# Nanobody replacements at a strand-rich site on a recombinase domain

A lone tryptophan sits on a strand of the target, a resolvase/invertase-type recombinase catalytic domain-containing protein, within the site covered by the nanobody examined here.

Target sequence: MIESVVALLMFVNAEIKEARLQENMAGCLRGKRHAERQFSESVTYKCWKGSAELEDNIDGSKSIKKLIIE

Starting nanobody: EVQLVESGGGLVQPGGSLRLSCAASGFTLSSIASIGWVRRAPGKGEELVARIFFKFDPTSYADSVKGRFTISADISKNTAYLQMNSLRVEDTAVYYCARSGLRLRVRGDNFDYWGQGTLVTVSS

In silico complex, binder last:
């Protein structure tokens, strides 16, 4: 299922390792600031808005499977 | 047909610099998500050392090369570059240029085309 989302992206050593759905950009920016308080040279966080393919988790929540870059 | 051709490798002393080029043909850099530089050395697996994205925030680096390597691209020449400064013996590897299409898997292999590689040897 492809939807428009806001995502908090986590990059580790130049690879996308995680993309978390966010309620909106303001929430994403707060989450980014919180995550960046962990001191790591190899981890970068970025907020992104765009289309994503979602998948269903066992508990009924959704996760991002793919980012659709436009 | 899609091609990526690396050049600029060679033999250099520790502390030296090299600039690698990755010339793309069969597509434009503006039509894909990213170009990455991956290196492979004997006794080590592959390491993605740098990645530039064309549609959102531009660059990420492996910890091992931060502050020494810089990835860039010239869209008008359809070419990506890796500037390698303060080279160390442990940077010796074959360096490959690879591209990612516009659909990026979270936590997955995203490179769909690879060049043939260019050898960088750092040795006194």
């Amino acid at each position: 299922m492809i939807e428009s989302v806001v995502a908090l992206l986590m990059f580790v050593n130049a690879e996308i390792k995680e993309a978390r759905l966010q309620e909106n950009m303001a929430g994403c920016l707060r989450g980014k600031r919180h995550a960046e308080r962990q001191f790591s040279e190899s981890v970068t966080y970025k907020c992104w808005k765009g289309s994503a393919e979602l998948e269903d988790n066992i508990d009924g929540s959704k996760s991002i499977k793919k980012l659709i870059i436009e | 047909e899609v091609q990526l051709v690396e050049s600029g490798g060679g033999l250099v002393q520790p502390g030296g610099s090299l600039r690698l080029s990755c010339a793309a043909s069969g597509f434009t850099l503006s039509s894909i998500a990213s170009i990455g530089w991956v290196r492979r050395a004997p006794g080590k697996g592959e390491e993605l050392v740098a990645r530039i994205f064309f549609k959102f925030d531009p660059t990420s680096y492996a910890d091992s090369v931060k502050g020494r390597f810089t990835i860039s691209a010239d869209i008008s020449k359809n070419t990506a570059y890796l500037q390698m400064n303060s080279l160390r013996v442990e940077d010796t590897a074959v360096y490959y240029c690879a591209r990612s299409g516009l659909r990026l898997r979270v936590r997955g292999d995203n490179f769909d085309y690879w060049g043939q590689g260019t050898l960088v040897t750092v040795s006194s």

Numbering is sequential along each chain and follows no antibody scheme. All structures and binding changes are computational predictions, not experimental observations.

The tryptophan is target W48, which joins target F11 and I69 in contacting F56 of the binder's CDR2. In CDR3, binder L102, L104 and V106 form backbone hydrogen bonds with target I69, L67 and K65, respectively. The binder's framework reaches target A14 and E41. Each trial modifies the working design, the best so far, and is compared with it.

## CDR2 and CDR3 around the target's C-terminus and E15

Trial 1 combines K55→F with L104→W and scores far below the starting design. Binder K55 originally lies against target I69 and E70, and L104 also rests on I69. The variant cannot be placed reliably, so crowding by the aromatic rings is only a possible explanation.

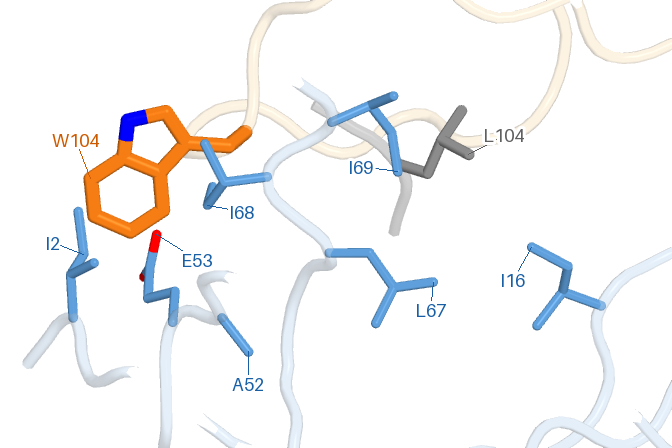
L104→W overlaid on the earlier pose near target I16, L67 and I69, with the old side chain gray, the new one orange and target residues blue. Throughout, dashed lines are the polar contacts of just the one model drawn; only those that persist from model to model count as bonds in the text.

In trial 2, D109→R leaves predicted binding about the same. Binder D109 has no stable partner, whereas the arginine reaches target E15. Hydrogen bonds appear to the backbone of target A14 and I16, but binder L48 and D63 lose contacts. These shifts may offset one another, and the replacement is not kept.

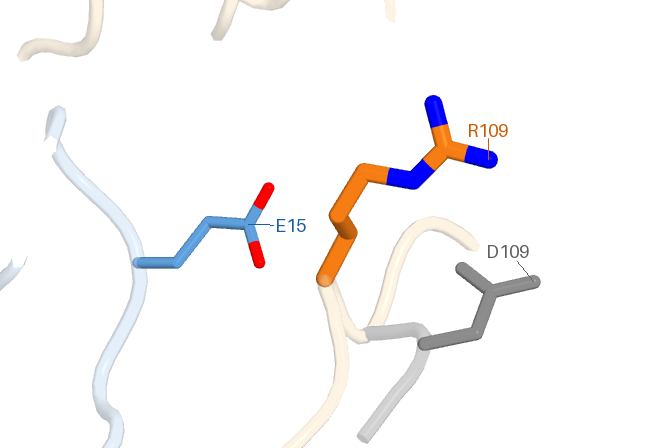
D109→R beside target E15, with the old binder overlaid on the new pose.

L102→Y and R107→M, paired in trial 3, are predicted to diminish binding. In the working design, binder L102 pairs with target I69 and binder R107 leans on target K17. With no dependable pose for the variant, the contacts cannot show which replacement matters.

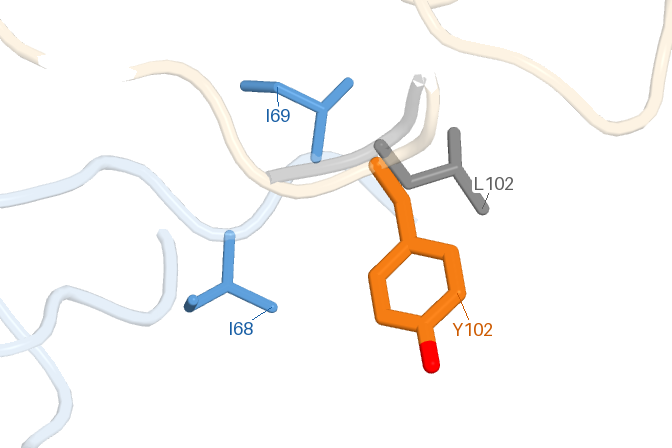
L102→Y next to target I68 and I69.

Trial 4 introduces K55→R and R105→G and scores far below the working design. Arginine preserves the charge near target E70, while glycine removes a side chain that rests on target K66. Glycine could also loosen the paired stretch of CDR3, though the variant's placement is too uncertain to tell.

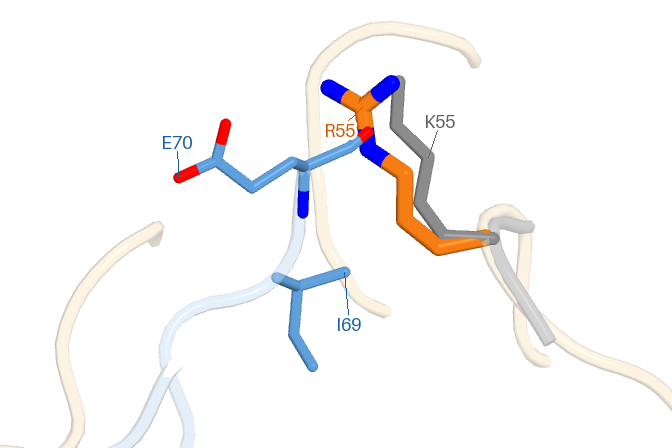
K55→R overlaid on the earlier pose beside target I69 and E70.

With D57→P and L104→M, trial 5 scores below the working design. Binder D57 only grazes target K46, while binder L104 pairs with target L67. Proline restricts the backbone and methionine is more flexible than leucine; either might be costly, but no trustworthy pose emerges.

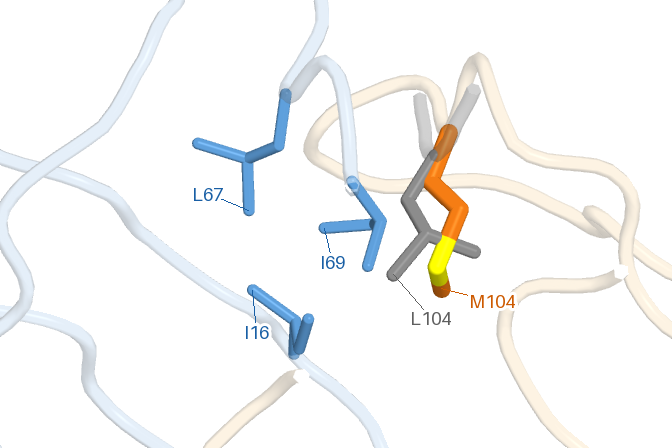
L104→M among target I16, L67 and I69.

## The hydrophobic patch at target F11 and W48, and its flanks

F53→W and D57→E in trial 6 score about level with the working design, which remains the starting sequence. The larger ring meets target F11 and I16 as phenylalanine does, and the longer acid still only brushes target K46. Both replacements preserve their chemical character and their partners.

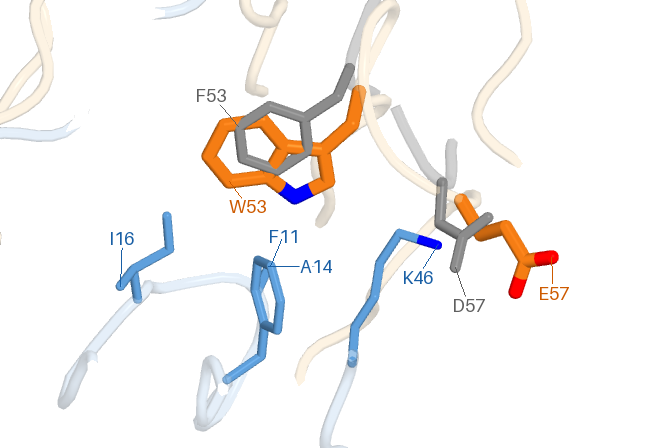
F53→W and D57→E with target F11, A14, I16 and K46.

Trial 7, F56→L with R107→G, is predicted to boost binding. Binder L56 keeps target W48 and I69, gives up F11 and reaches L9 and K46. Binder G107 trades contact with target K17 for a backbone hydrogen bond to I16, and binder R51 and K55 bond to the backbone of target A14 and E70, respectively. A better fit at either replaced position could be responsible. Both replacements enter the working design.

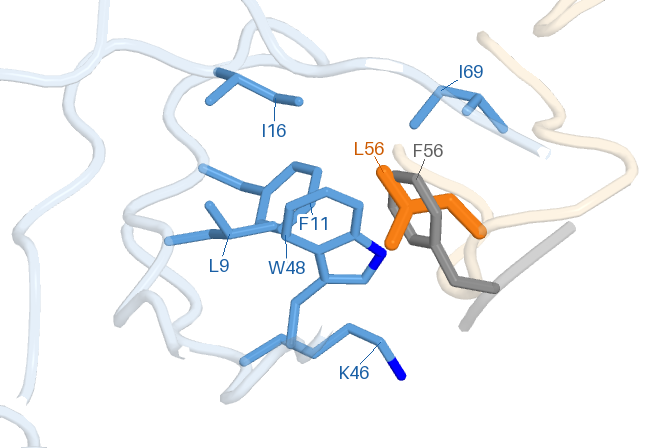
F56→L among target L9, F11, K46, W48 and I69.

In trial 8, L56→Q is predicted to diminish binding sharply. The leucine sits among target L9, W48, I69 and K46, whereas the glutamine variant has no well-defined pose. This mostly nonpolar patch probably offers an amide little compensation for leaving water.

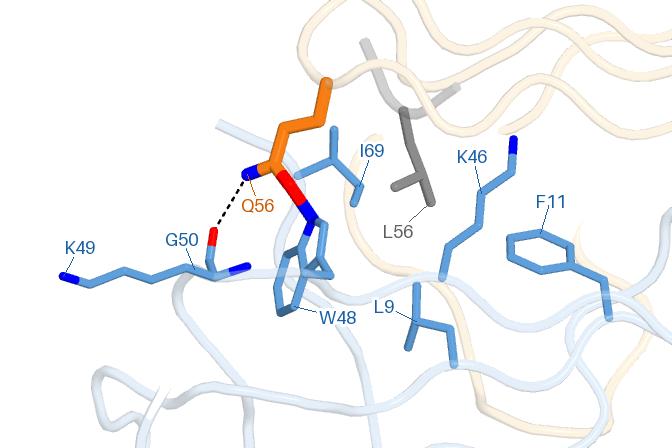
L56→Q with target L9, F11, W48 and I69.

Trial 9 brings in L102→K and D109→R, which together score above the working design. Binder K102 retains the backbone bond and packing with target I69. Binder R109 turns a like-charge encounter with target E15 into a salt bridge, and binder L56 gains target F11. Neither that repulsion nor the salt bridge appears in trial 2, which may explain why D109→R is neutral there, although lysine could also contribute here. Both are carried forward.

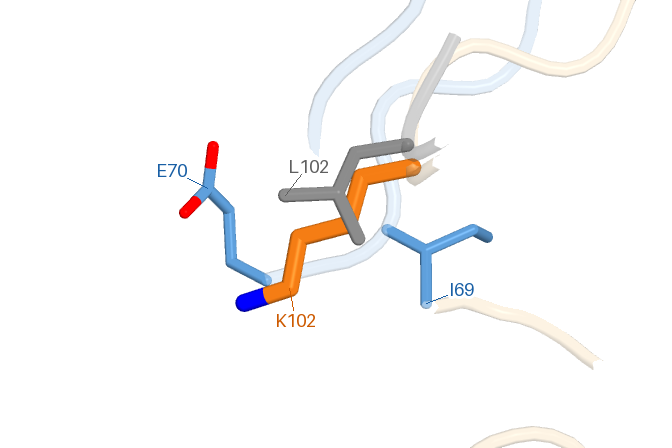
L102→K beside target I69 and E70.

The pair L56→H and R103→K scores far below the working design in trial 10. Histidine retains only target W48 from the leucine's partners, and binder R51 separates from target A14. Binder K103 still touches target I68, so the more polar residue at 56 is the likelier cause.

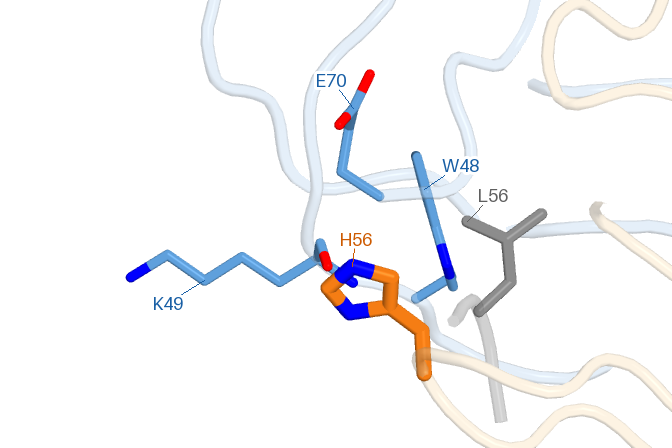
L56→H near target W48, K49 and E70, with the old binder overlaid on the new pose.

P58→V, alone in trial 11, is predicted to boost binding. Valine keeps the proline's contact with target F11 and adds K46, against which binder L56 no longer packs. It may cover the rim of the patch better or let the loop settle more comfortably. V58 joins the working design.

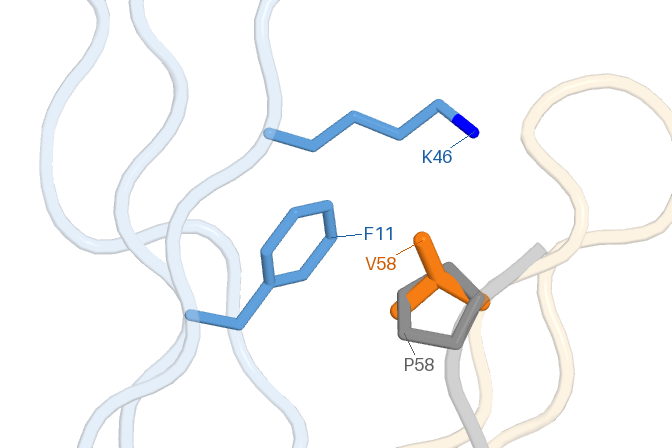
P58→V with target F11 and K46.

## The CDR3 backbone contacts and the CDR2 rim

Trial 12 makes V106→Y and scores far below the working design. Valine nestles against target E18, A19 and I64 while its backbone bonds to target K65. Tyrosine also touches target I16 and K17, but the backbone bond is lost. The ring probably pushes the chains apart, at a cost that wider contact does not repay.

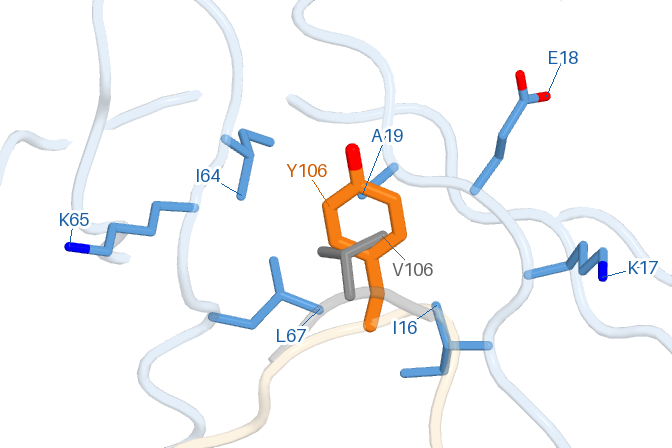
V106→Y among target I16, K17, E18, A19, I64 and K65.

Predicted binding is essentially unchanged by K102→N in trial 13. Asparagine no longer packs against target I69 but preserves the backbone hydrogen bond, suggesting that the main chain matters more here than a positive charge. The working design keeps K102.

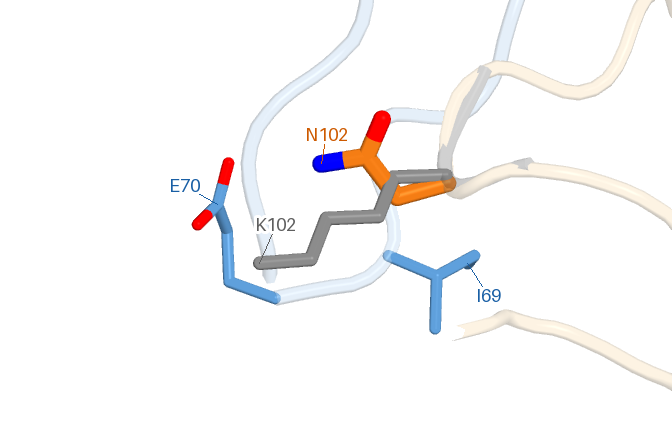
K102→N beside target I69 and E70.

In trial 14, V58→W scores on a par with the working design. Tryptophan holds target F11 and K46 and extends to T44, while binder D63 loses its bond to target N13. The rim appears to accommodate extra bulk without rewarding it, and V58 stays.

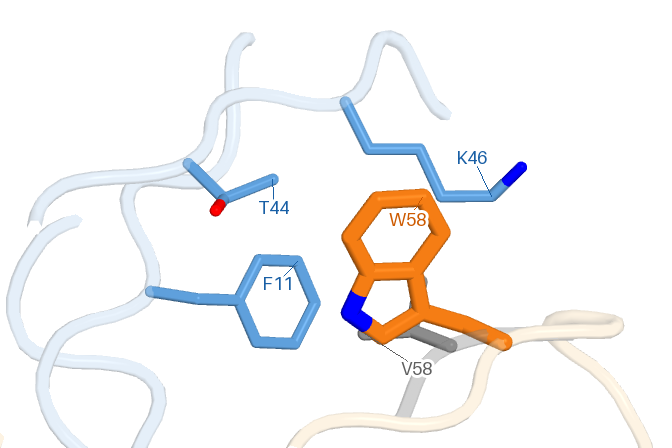
V58→W with target F11, T44 and K46.

G107→V in trial 15 is predicted to diminish binding greatly. The backbone bond to target I16 disappears, valine finds no lasting partner, and binder R51 loses its bond to target A14. Arginine at 107 can form the I16 bond, as in trial 2, so the difficulty may be valine's branching close to the backbone.

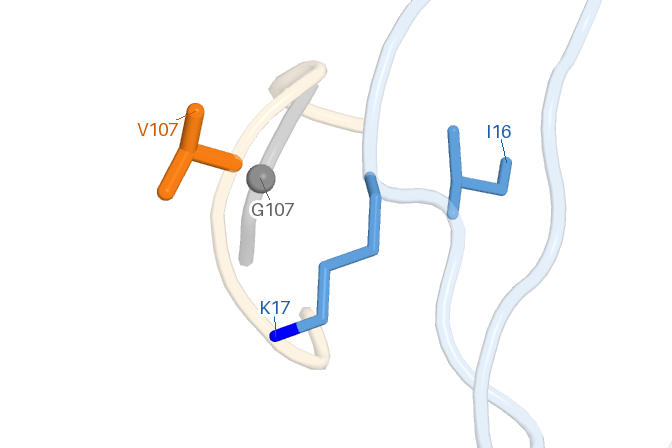
G107→V next to target I16 and K17.

## Side chains around target I69 and A14

Trial 16 couples L56→I with L104→Q and scores far below the working design. Isoleucine loses target L9 and the hydrogen bond to target K46, and the bond from binder R51 to target A14 also goes. Glutamine keeps the contacts with target L67 and I69, but puts a polar group by nonpolar residues. Altered shape at 56, polarity at 104, or both could account for the drop.

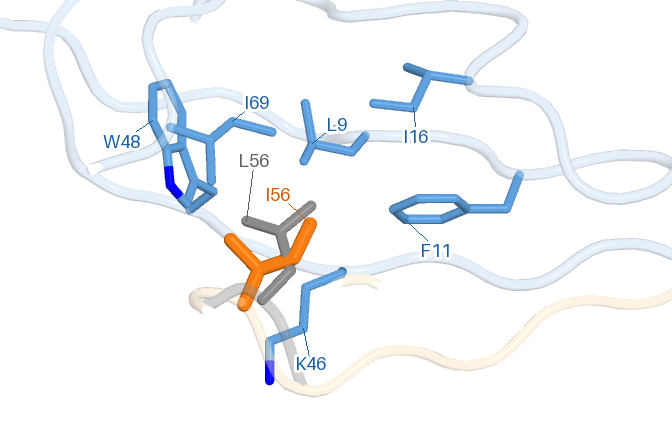
L56→I among target L9, F11, K46, W48 and I69.

Together, K102→L and R105→I make little difference to predicted binding in trial 17. Leucine maintains the interactions with target I69. Isoleucine removes a positive charge near target K65 and touches target K66, while binder A33 slips off target I69. Neither is adopted. With trial 13, this points to R109 as the likelier source of the gain in trial 9.

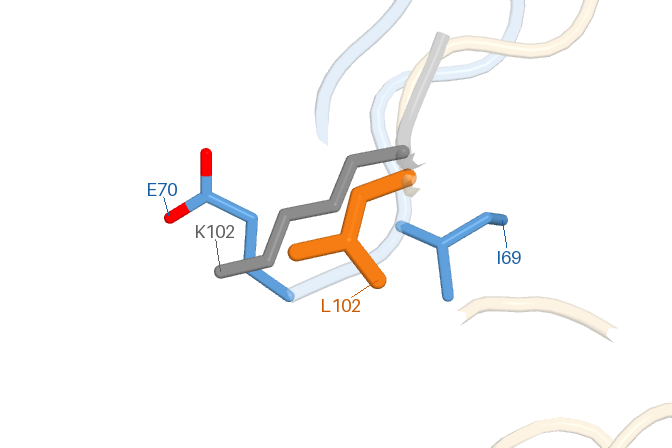
K102→L beside target I69 and E70.

In trial 18, R51→E with L56→Y is predicted to diminish binding. Glutamate still touches target A14 but cannot donate the arginine's hydrogen bond. Tyrosine keeps the leucine's partners and adds target I16, yet binder A33 and L104 lose packing with target I69, and binder K55 with target E70. Either the missing bond or displacement by the ring could explain the result.

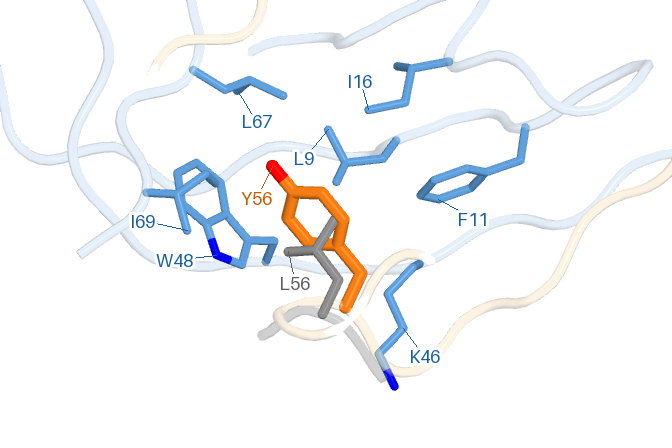
L56→Y among target L9, F11, I16, W48 and I69.

R51→L and F53→M, combined in trial 19, score below the working design. Leucine contacts target F11 and A14 without the hydrogen bond, methionine retains target F11 and I16, and binder L56 loses F11. Both variants at 51 forfeit the bond to target A14, which suggests it is useful, although neither isolates its effect.

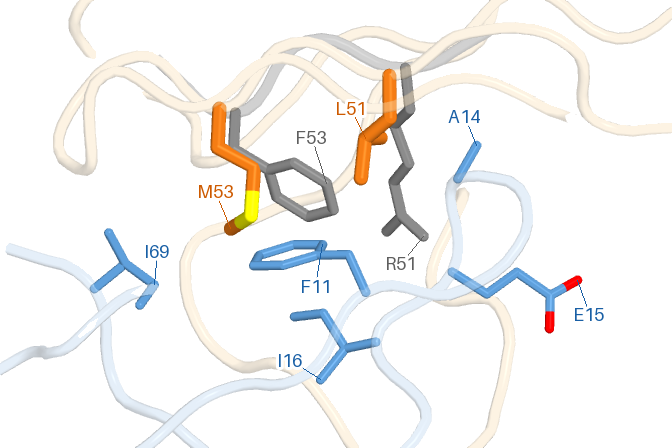
R51→L and F53→M with target F11, A14 and I16.

## The interface as a whole

The best design is that of trial 11. It carries F56→L, P58→V, L102→K, R107→G and D109→R, scores far above the start, and has a confidently predicted interface.

Final nanobody: EVQLVESGGGLVQPGGSLRLSCAASGFTLSSIASIGWVRRAPGKGEELVARIFFKLDVTSYADSVKGRFTISADISKNTAYLQMNSLRVEDTAVYYCARSGKRLRVGGRNFDYWGQGTLVTVSS

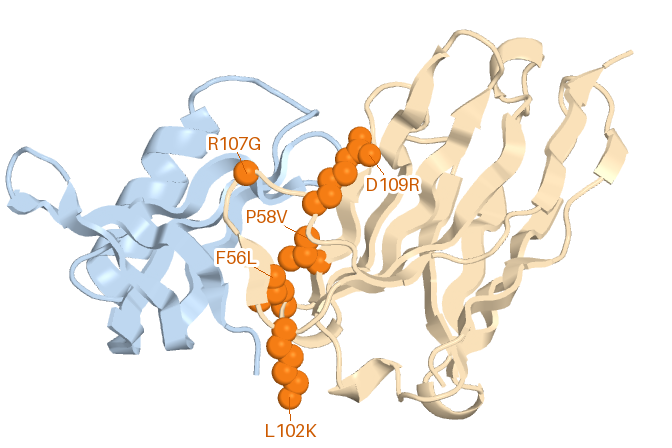
The whole final complex, with the target pale blue, the binder pale orange and side chains that differ from the start as orange spheres.

The predictions favor a CDR2 that covers target L9, F11, W48 and I69 with well-fitted nonpolar side chains. Leucine is the preferred residue at binder position 56: glutamine scores far lower, and variants containing histidine, isoleucine or tyrosine also fall, each alongside another replacement. Binder position 58 suits valine or tryptophan against target F11 and K46, and position 53 accepts phenylalanine or tryptophan against target F11 and I16.

In CDR3, the predictions favor preserving the backbone bonds from binder positions 102, 104, 106 and 107 to target I69, L67, K65 and I16. Position 102 tolerates lysine, asparagine or leucine, whereas no tested variant improves on leucine at 104, valine at 106 or glycine at 107. A bulky ring at 106 and a β-branched residue at 107 are best avoided.

Around this core, the favored designs use binder R51 to donate a hydrogen bond to the backbone of target A14 and binder R109 to complement target E15. Larger side chains that touch more of the target bring no predicted benefit in these trials when existing backbone bonds are lost along the way.